Minibinder against bS6 from Chloroflexota: interface mutations one mutant at a time

The target is small ribosomal subunit protein bS6 from Chloroflexota, shown here as a sequence that may be one domain of it.

Target sequence: MREYEMTFIITPDLEQEQIDATIEEVQKLVVSQGGQVSKTDVWGRRRLAYPIRKKREGYYVVMQMQLPPEALKELDHSLKLNESILRYLIVRTDK

Starting minibinder sequence: GELEKQIERVYDIVLNFLNNYDEDEESGGVATFQLKGEPWILEILLKDGEYVFAAIAKSSEPDSEPPKVAVNKEVILKNLRKDVEEYMKELAQ

This is the structural model for those sequences.
Amino acid sequence: MREYEMTFIITPDLEQEQIDATIEEVQKLVVSQGGQVSKTDVWGRRRLAYPIRKKREGYYVVMQMQLPPEALKELDHSLKLNESILRYLIVRTDK
Amino acid sequence: GELEKQIERVYDIVLNFLNNYDEDEESGGVATFQLKGEPWILEILLKDGEYVFAAIAKSSEPDSEPPKVAVNKEVILKNLRKDVEEYMKELAQ
């Protein structure tokens, strides 16, 4: 198990209920890969630095998590395919 | 000190992003760092052959326009640490 931080931006086109469901979906995805989520920090709606798919805003979420390093590729692949997520990055934090 | 530690963190984040970037589409990354006693979000974007950095503090107004810096992709590894350092020192003022 290693410690990671994942920051991601959710599309502004969703109702709040759908945004919450997206956050929960990501948490469940981490668990399904043998990990756990220790903290979720929702920054809320913010202006994007540059438009993404003609969106000028997004919902920013920062998630602290632990998972086996061999699970990162599958997690990254799943996040890349999620149409509700405009942008994300996973960064190792325990080194 | 602490500023140099966060410069190194941001440099490592950007370098890791560049090593894993898929050049078949325009894309970007988003991560956090600490500055002036609070968390900041860093956005990294590849656009028109350049990497663009933009950062905003958690305390910033939601509609704030973040300051941006563009770095030429062809020379990016040569100067990356210096470009990150200069950007972060400007933010710290």

Every structure and every binding outcome on this page is a prediction computed from modeled complexes of the two chains; nothing here has been measured.

The first mutant is I44P + I56V, made in the starting design. Both residues sit in strands of the binder, I44 in strand 2 and I56 in strand 3, and both have only light contact with the target: I44 with R87, I56 with W43. Computed binding goes down sharply, and the model no longer places the binder with confidence, so there are no new contacts to read. Proline fits poorly inside a strand, which makes I44P the likelier culprit, but the two mutations are not tested apart. The starting design stays the best.

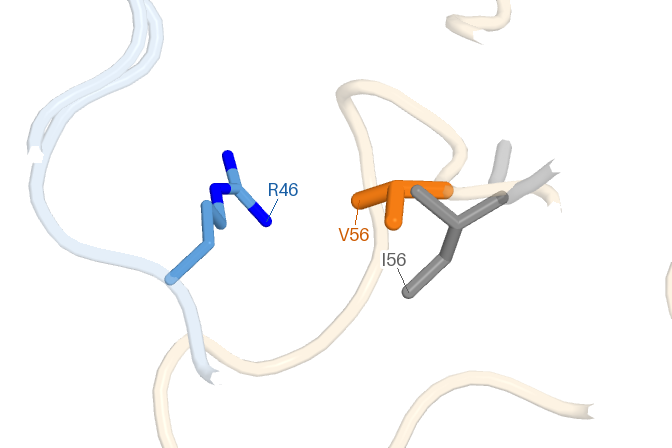
I56V, with the old side chain in gray, the new one in orange and the target's R46 in blue. Here and below, any dashes link polar atoms that lie close in one sampled model; the text counts only contacts that most of the models share.

Next comes R9G, in the binder's first helix. R9 forms a salt bridge with the target's E5. The mutant is inferior by the score, and the starting design is kept. G9 has no lasting contact with the target. The probable reason is simple: glycine has no charged side chain to pair with the acid of E5.

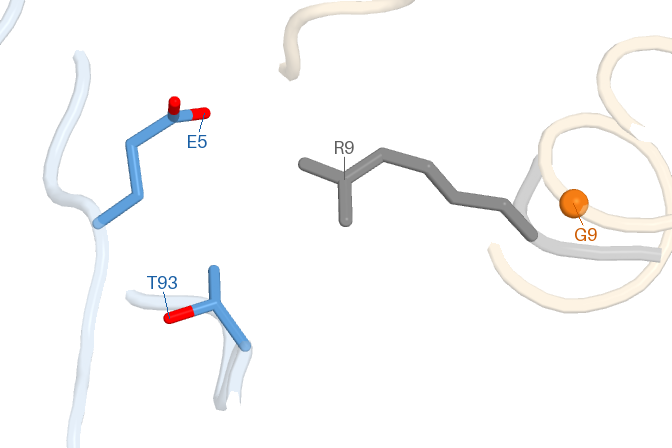
R9G, drawn with the target's E5 and T93.

L45I + K58R pairs a strand 2 mutation with one in a loop. L45 packs against the target's Y50. K58 makes a salt bridge with the target's D41, lies against W43, and hydrogen-bonds to R46 through its own backbone. The pair is predicted to be harmless, with computed binding about level, and it is not carried forward. I45 still packs against Y50, and R58 keeps all of K58's contacts, although its positive charge now sits close to that of the target's R46. Both swaps preserve the general character of the side chain, which probably explains the small effect.

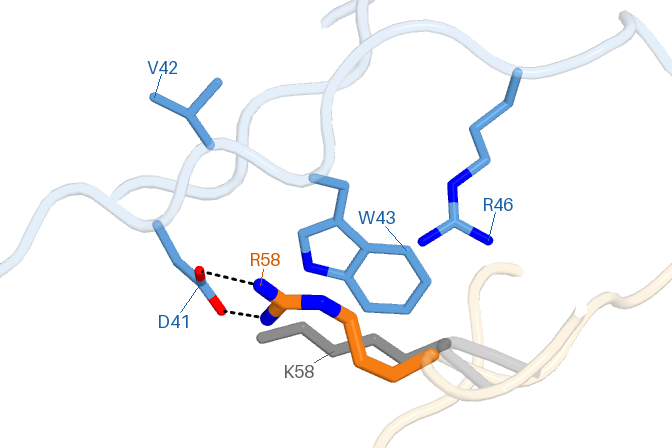
K58R, drawn with the target's D41, V42, W43 and R46.

The mutant A31T + E65R changes strand 1 and a loop. A31 lightly touches the target's T7, L89 and V91, while E65 holds a salt bridge with the target's R47. By the score this mutant is level with the best design so far, which stays in place. T31 keeps the light contacts and adds one with E5. R65 brings like charge near R47 but still packs against it, and the binder's I41 now reaches T7. Since the mutations come together, a small gain and a small loss could be cancelling; the contacts do not settle it.

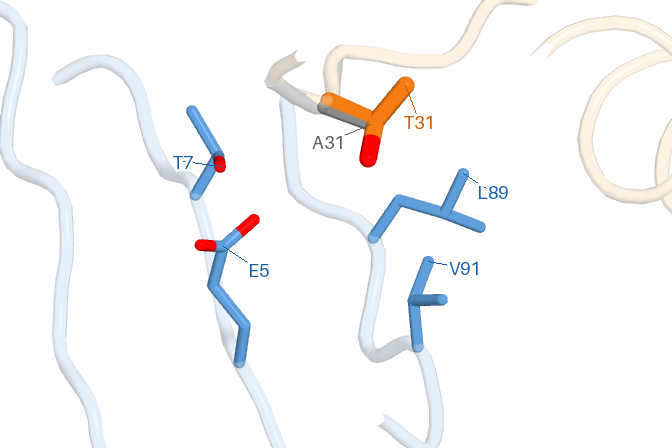
A31T, drawn with the target's E5, T7, L89 and V91.

A31M tries a longer, nonpolar side chain at the same strand 1 position, where alanine has its light contacts with the target's T7, L89 and V91. Computed binding hardly moves, and A31 is retained. M31 touches only T7, and the neighboring V30 of the binder loses its packing on the target's I9. The extra size seems to buy no added contact here.

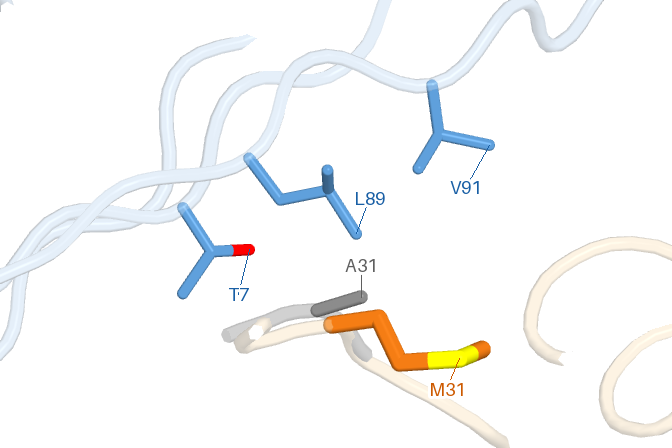
A31M, drawn with the target's T7, L89 and V91.

V52R + I56Y changes two positions in strand 3. V52 packs against the target's Y50, and I56 has a slight contact with W43. This mutant is more likely to bind, by the model, and both mutations are carried forward. R52 still packs on Y50, while Y56 now packs on the target's A49. Elsewhere, the binder's E26 gains a salt bridge with the target's R87, T32 reaches W43 and E43 reaches Y50. In exchange, T32 no longer packs on E5, and P62 and E65 lose their bonds to R47. The larger side chains may offer more surface to the target, but the credit cannot be divided between them.

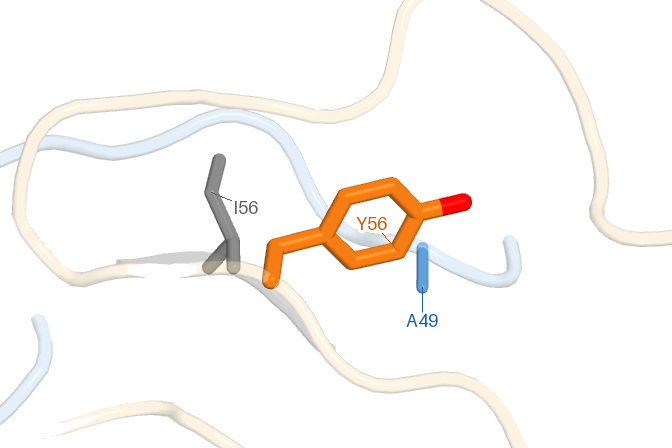
I56Y, drawn with the target's A49.

On this new background, V30W + I44V alters strands 1 and 2. V30 is well packed, against the target's T7, I9, Y60, R87 and Y88; I44 only brushes L89. The mutant is far less likely to bind, by the model, and is dropped. No reliable pose comes back. Tryptophan is much larger than valine, and a position with so many close neighbors may have no room for it, though I44V was changed at the same time.

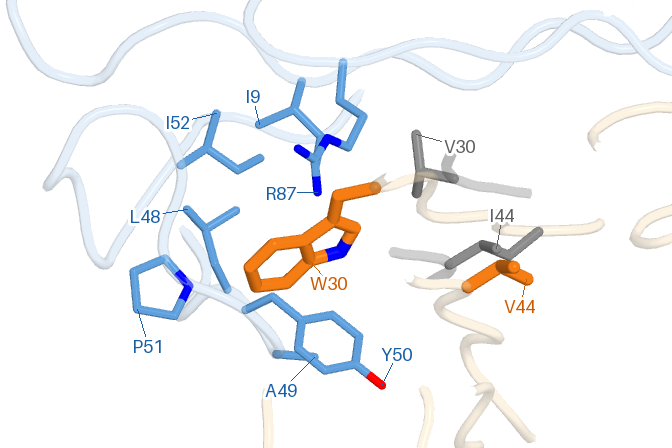
V30W and I44V laid onto the earlier design's pose, with the target's I9, L48, A49, Y50, P51, I52 and R87.

E43Q + Y56A comes next. The side chain of E43, in strand 2, hydrogen-bonds to the target's Y60 and to the backbone of A49, and packs on A49, Y50 and Y60. Y56, in strand 3, packs on A49. Together the mutations are predicted to be very harmful, and E43 and Y56 both stay. The model cannot settle on a pose. Glutamine removes a negative charge and alanine removes an aromatic ring; either loss could matter, and this mutant does not say which does.

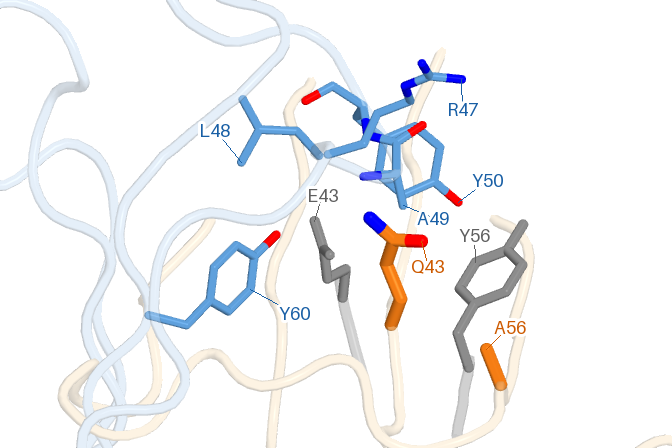
E43Q and Y56A laid onto the earlier design's pose, with the target's R47, L48, A49, Y50 and Y60.

The mutant E26N + A54R touches a loop and strand 3. E26 has its salt bridge with the target's R87, and A54 makes light contact with A49 and Y50. Computed binding falls a long way, so neither mutation is kept. N26 only grazes the target's Y88, while R54 packs on A49. The binder's T32 also loses V62, and E43 loses Y50 and Y60. Asparagine has no charge to offer R87, a likely part of the drop, but the share due to A54R is unknown.

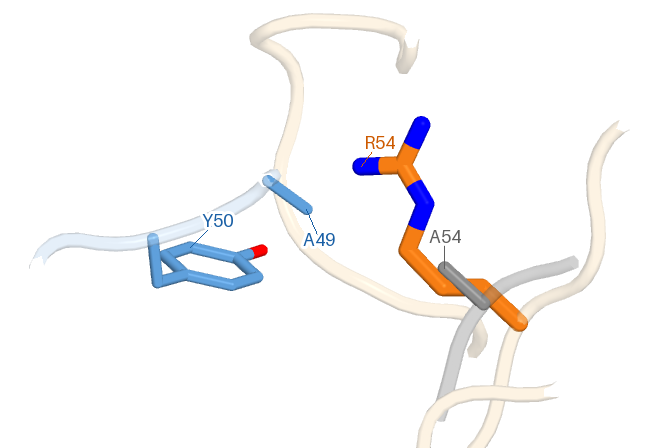
A54R, drawn with the target's A49 and Y50.

R52E reverses the charge at a strand 3 position where arginine packs on the target's Y50. It is inferior by the score, and R52 remains. E52 still packs on Y50, so the direct contact does not explain the result. Elsewhere the binder's Y56 trades A49 for the target's R46 and Y60, T32 trades W43 for E5, and the salt bridge between E26 and R87 disappears. That lost pairing of opposite charges may contribute.

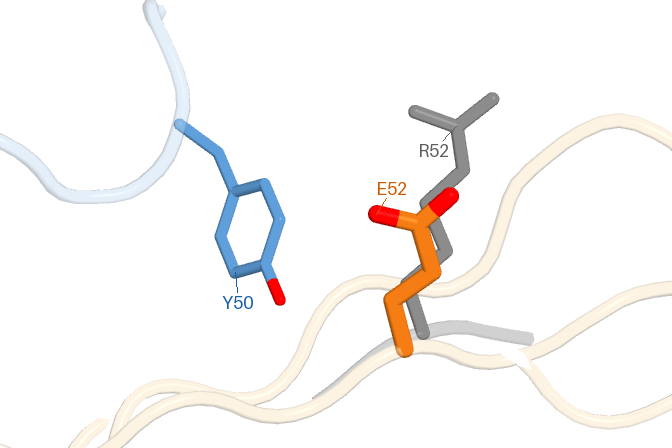
R52E, drawn with the target's Y50.

A54P + E61D again combines strand 3 with a loop. A54 lightly touches the target's A49 and Y50, and E61 has a similarly slight contact with R47. The mutant is far inferior by the score and is not carried forward. Its pose cannot be trusted, so no new contacts are available. E61D keeps the charge and shortens the side chain by little, whereas proline can disturb a strand; suspicion therefore leans toward A54P, without proof.

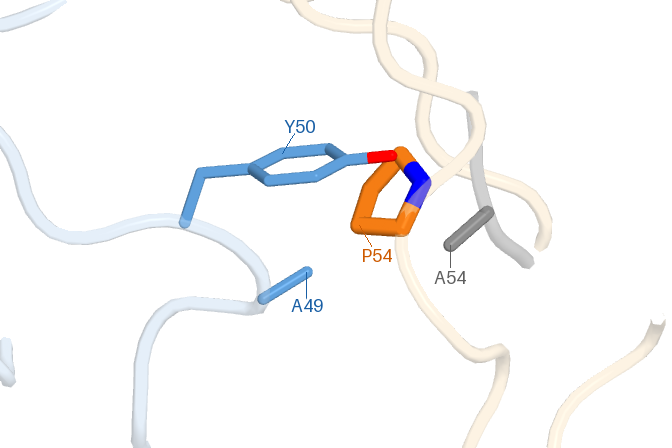
A54P laid onto the earlier design's pose, with the target's A49 and Y50.

In E43P + E61Q, the strand 2 residue E43 starts with its hydrogen bonds to the target's Y60 and the backbone of A49, plus packing on A49, Y50 and Y60. The loop residue E61 grazes R47. Computed binding goes down steeply, and the best design so far is unchanged. Again the complex is not modeled with confidence. Proline cannot replace the polar, charged side chain of E43, which is a plausible cause, but E61Q also removes a charge and is not tested alone.

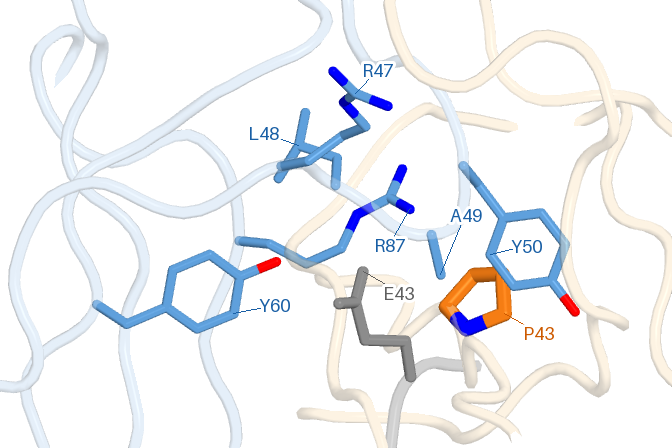
E43P laid onto the earlier design's pose, with the target's R47, L48, A49, Y50, Y60 and R87.

N16D + K58R joins helix 1 to a loop. N16 has no lasting contact with the target. K58 has its salt bridge with the target's D41, its packing on W43 and its backbone hydrogen bond to R46. The pair is predicted to be severely harmful, and both original residues are retained. No dependable pose emerges. The contacts do not explain this: K58R was harmless beside L45I in the starting design, and N16 is not at the interface.

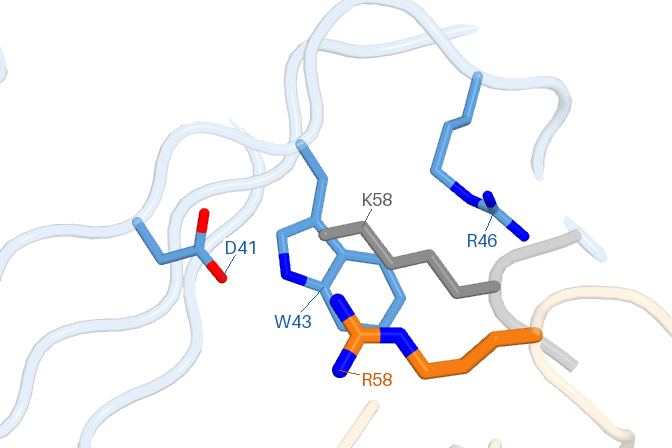
K58R laid onto the earlier design's pose, with the target's D41, W43 and R46.

K58L tests the same loop position by itself, replacing the lysine that pairs with the target's D41, packs on W43 and bonds to R46 through its backbone. The mutant is less likely to bind, by the model, and K58 stays. L58 packs on W43 and R46 and keeps the backbone hydrogen bond, but the salt bridge with D41 is gone. An uncharged side chain cannot replace that pairing, which probably accounts for some of the loss. The binder's E26 also loses its salt bridge with R87, T32 its packing on V62 and E43 its packing on Y60.

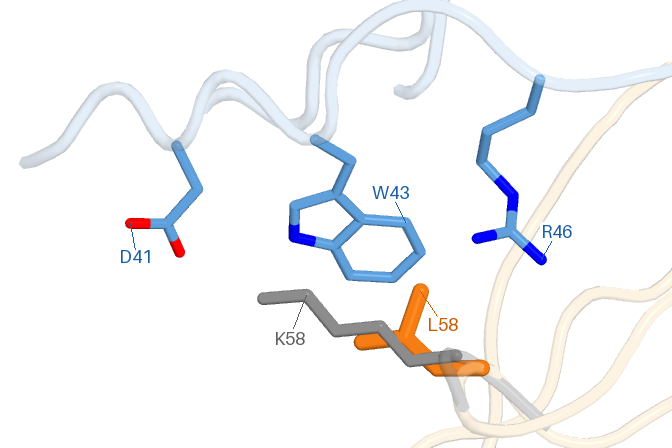
K58L, drawn with the target's D41, W43 and R46.

L45D puts an acid in strand 2 where leucine packs on the target's Y50. Computed binding goes up, and L45D joins V52R + I56Y in the best design so far. D45 still packs on Y50 and adds a salt bridge with the target's R87. Opposite charges suit each other here, the likely source of the gain. E26 gives up its own salt bridge with R87, T32 leaves W43 and E43 leaves Y50, while V30 reaches F8 and Y56 packs on R46 and Y60.

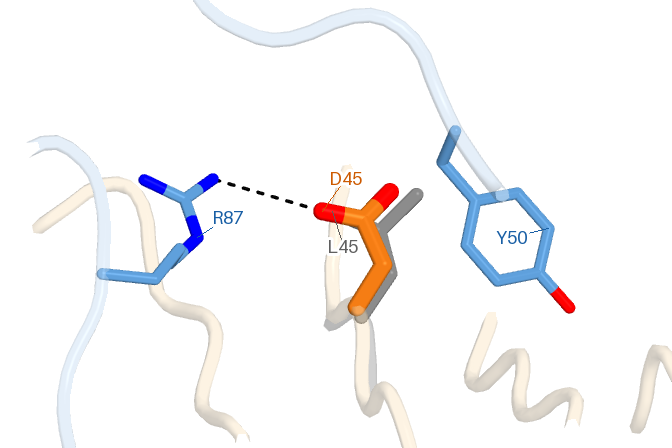
L45D, drawn with the target's Y50 and R87.

T32V + L46F changes strands 1 and 2. T32 hydrogen-bonds to the target's E5 and packs on E5 and V62; L46 has no lasting contact with the target. The pair is predicted to be helpful, and both mutations are carried forward. V32 gives up E5 and packs on W43 and V62, a nonpolar side chain against largely nonpolar neighbors, which may help. F46 still does not touch the target, so any effect it has would be indirect. Among the other changes, the binder's S27 and V30 gain backbone hydrogen bonds to R87 and L89, while Y56 loses its packing on R46 and Y60. The two mutations cannot be credited separately.

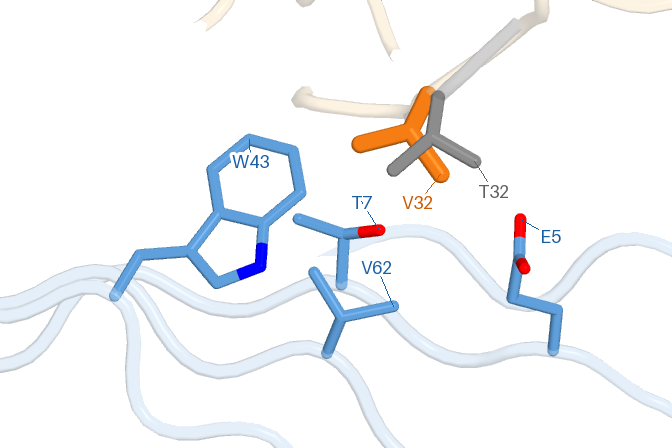
T32V, drawn with the target's E5, W43, T7 and V62.

G28E places a charged side chain near the start of strand 1, where glycine only brushes the target's R87 and Y88. The mutant is far inferior by the score, and G28 is kept. The model gives no confident placement. Glutamate could in principle attract R87, so charge alone does not account for the result; the added bulk is a more likely problem.

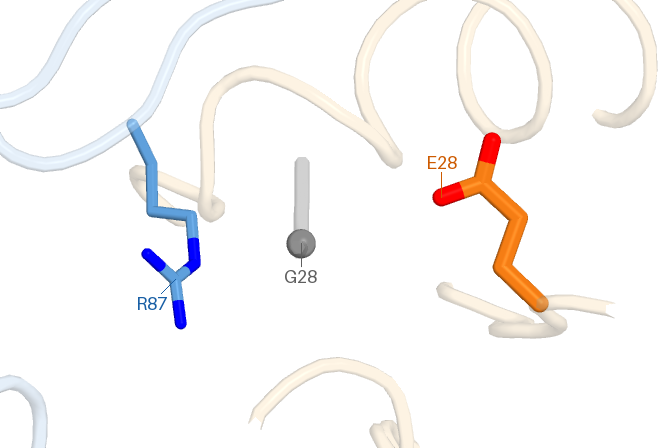
G28E laid onto the earlier design's pose, with the target's R87.

The overall best is therefore the design carrying V52R + I56Y + L45D + T32V + L46F, and its computed binding is far superior to that of the starting design.

Best design sequence: GELEKQIERVYDIVLNFLNNYDEDEESGGVAVFQLKGEPWILEIDFKDGEYRFAAYAKSSEPDSEPPKVAVNKEVILKNLRKDVEEYMKELAQ

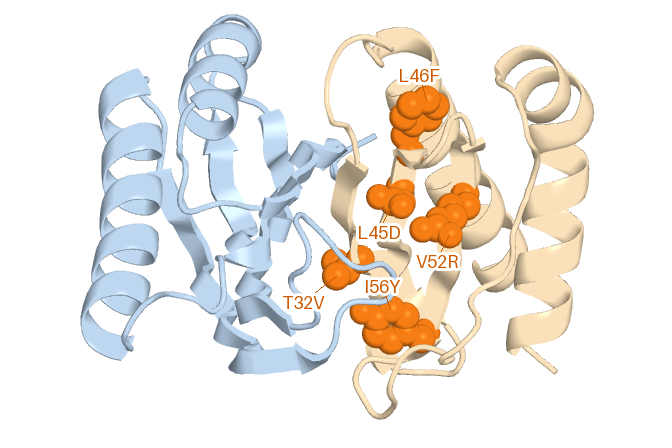
The whole final complex, with the target in pale blue, the binder in pale orange and the side chains that differ from the start as orange spheres.

What this target wants from a binder, as far as the predictions go, is nonpolar packing combined with well-placed charge. In the best design, V30, V32, P39 and I41 pack along the target's strands, with W43 a shared neighbor of the last three. The predictions favor a compact nonpolar residue at 30, since the tryptophan mutant fails, though I44V was present too. At 32, valine appears in a better design than threonine does, but together with L46F. Position 31 tolerates alanine, threonine or methionine with little change.

The target's R87 favors acids. D45 is the clearest case, tested alone and predicted to improve on leucine; E26 also pairs with R87, and its only replacement fares badly alongside A54R. E43 is worth keeping for its bonds to Y60 and the backbone of A49, as both mutants that lose it fail, each with a second mutation.

Basic residues have their places as well. Arginine is favored over glutamate at 52, beside Y50. Lysine is favored over leucine at 58, near D41, while arginine there gives mixed results in pairs. R9 is favored over glycine in the starting design, although its salt bridge with E5 is absent from the best design's pose. Y56 is part of a helpful pair, and losing it is part of a harmful one.

The predictions advise against proline in the binder's strands, where all three attempts, at 43, 44 and 54, end without a reliable pose, each beside another mutation. They also advise against a large charged side chain at G28, which fails by itself.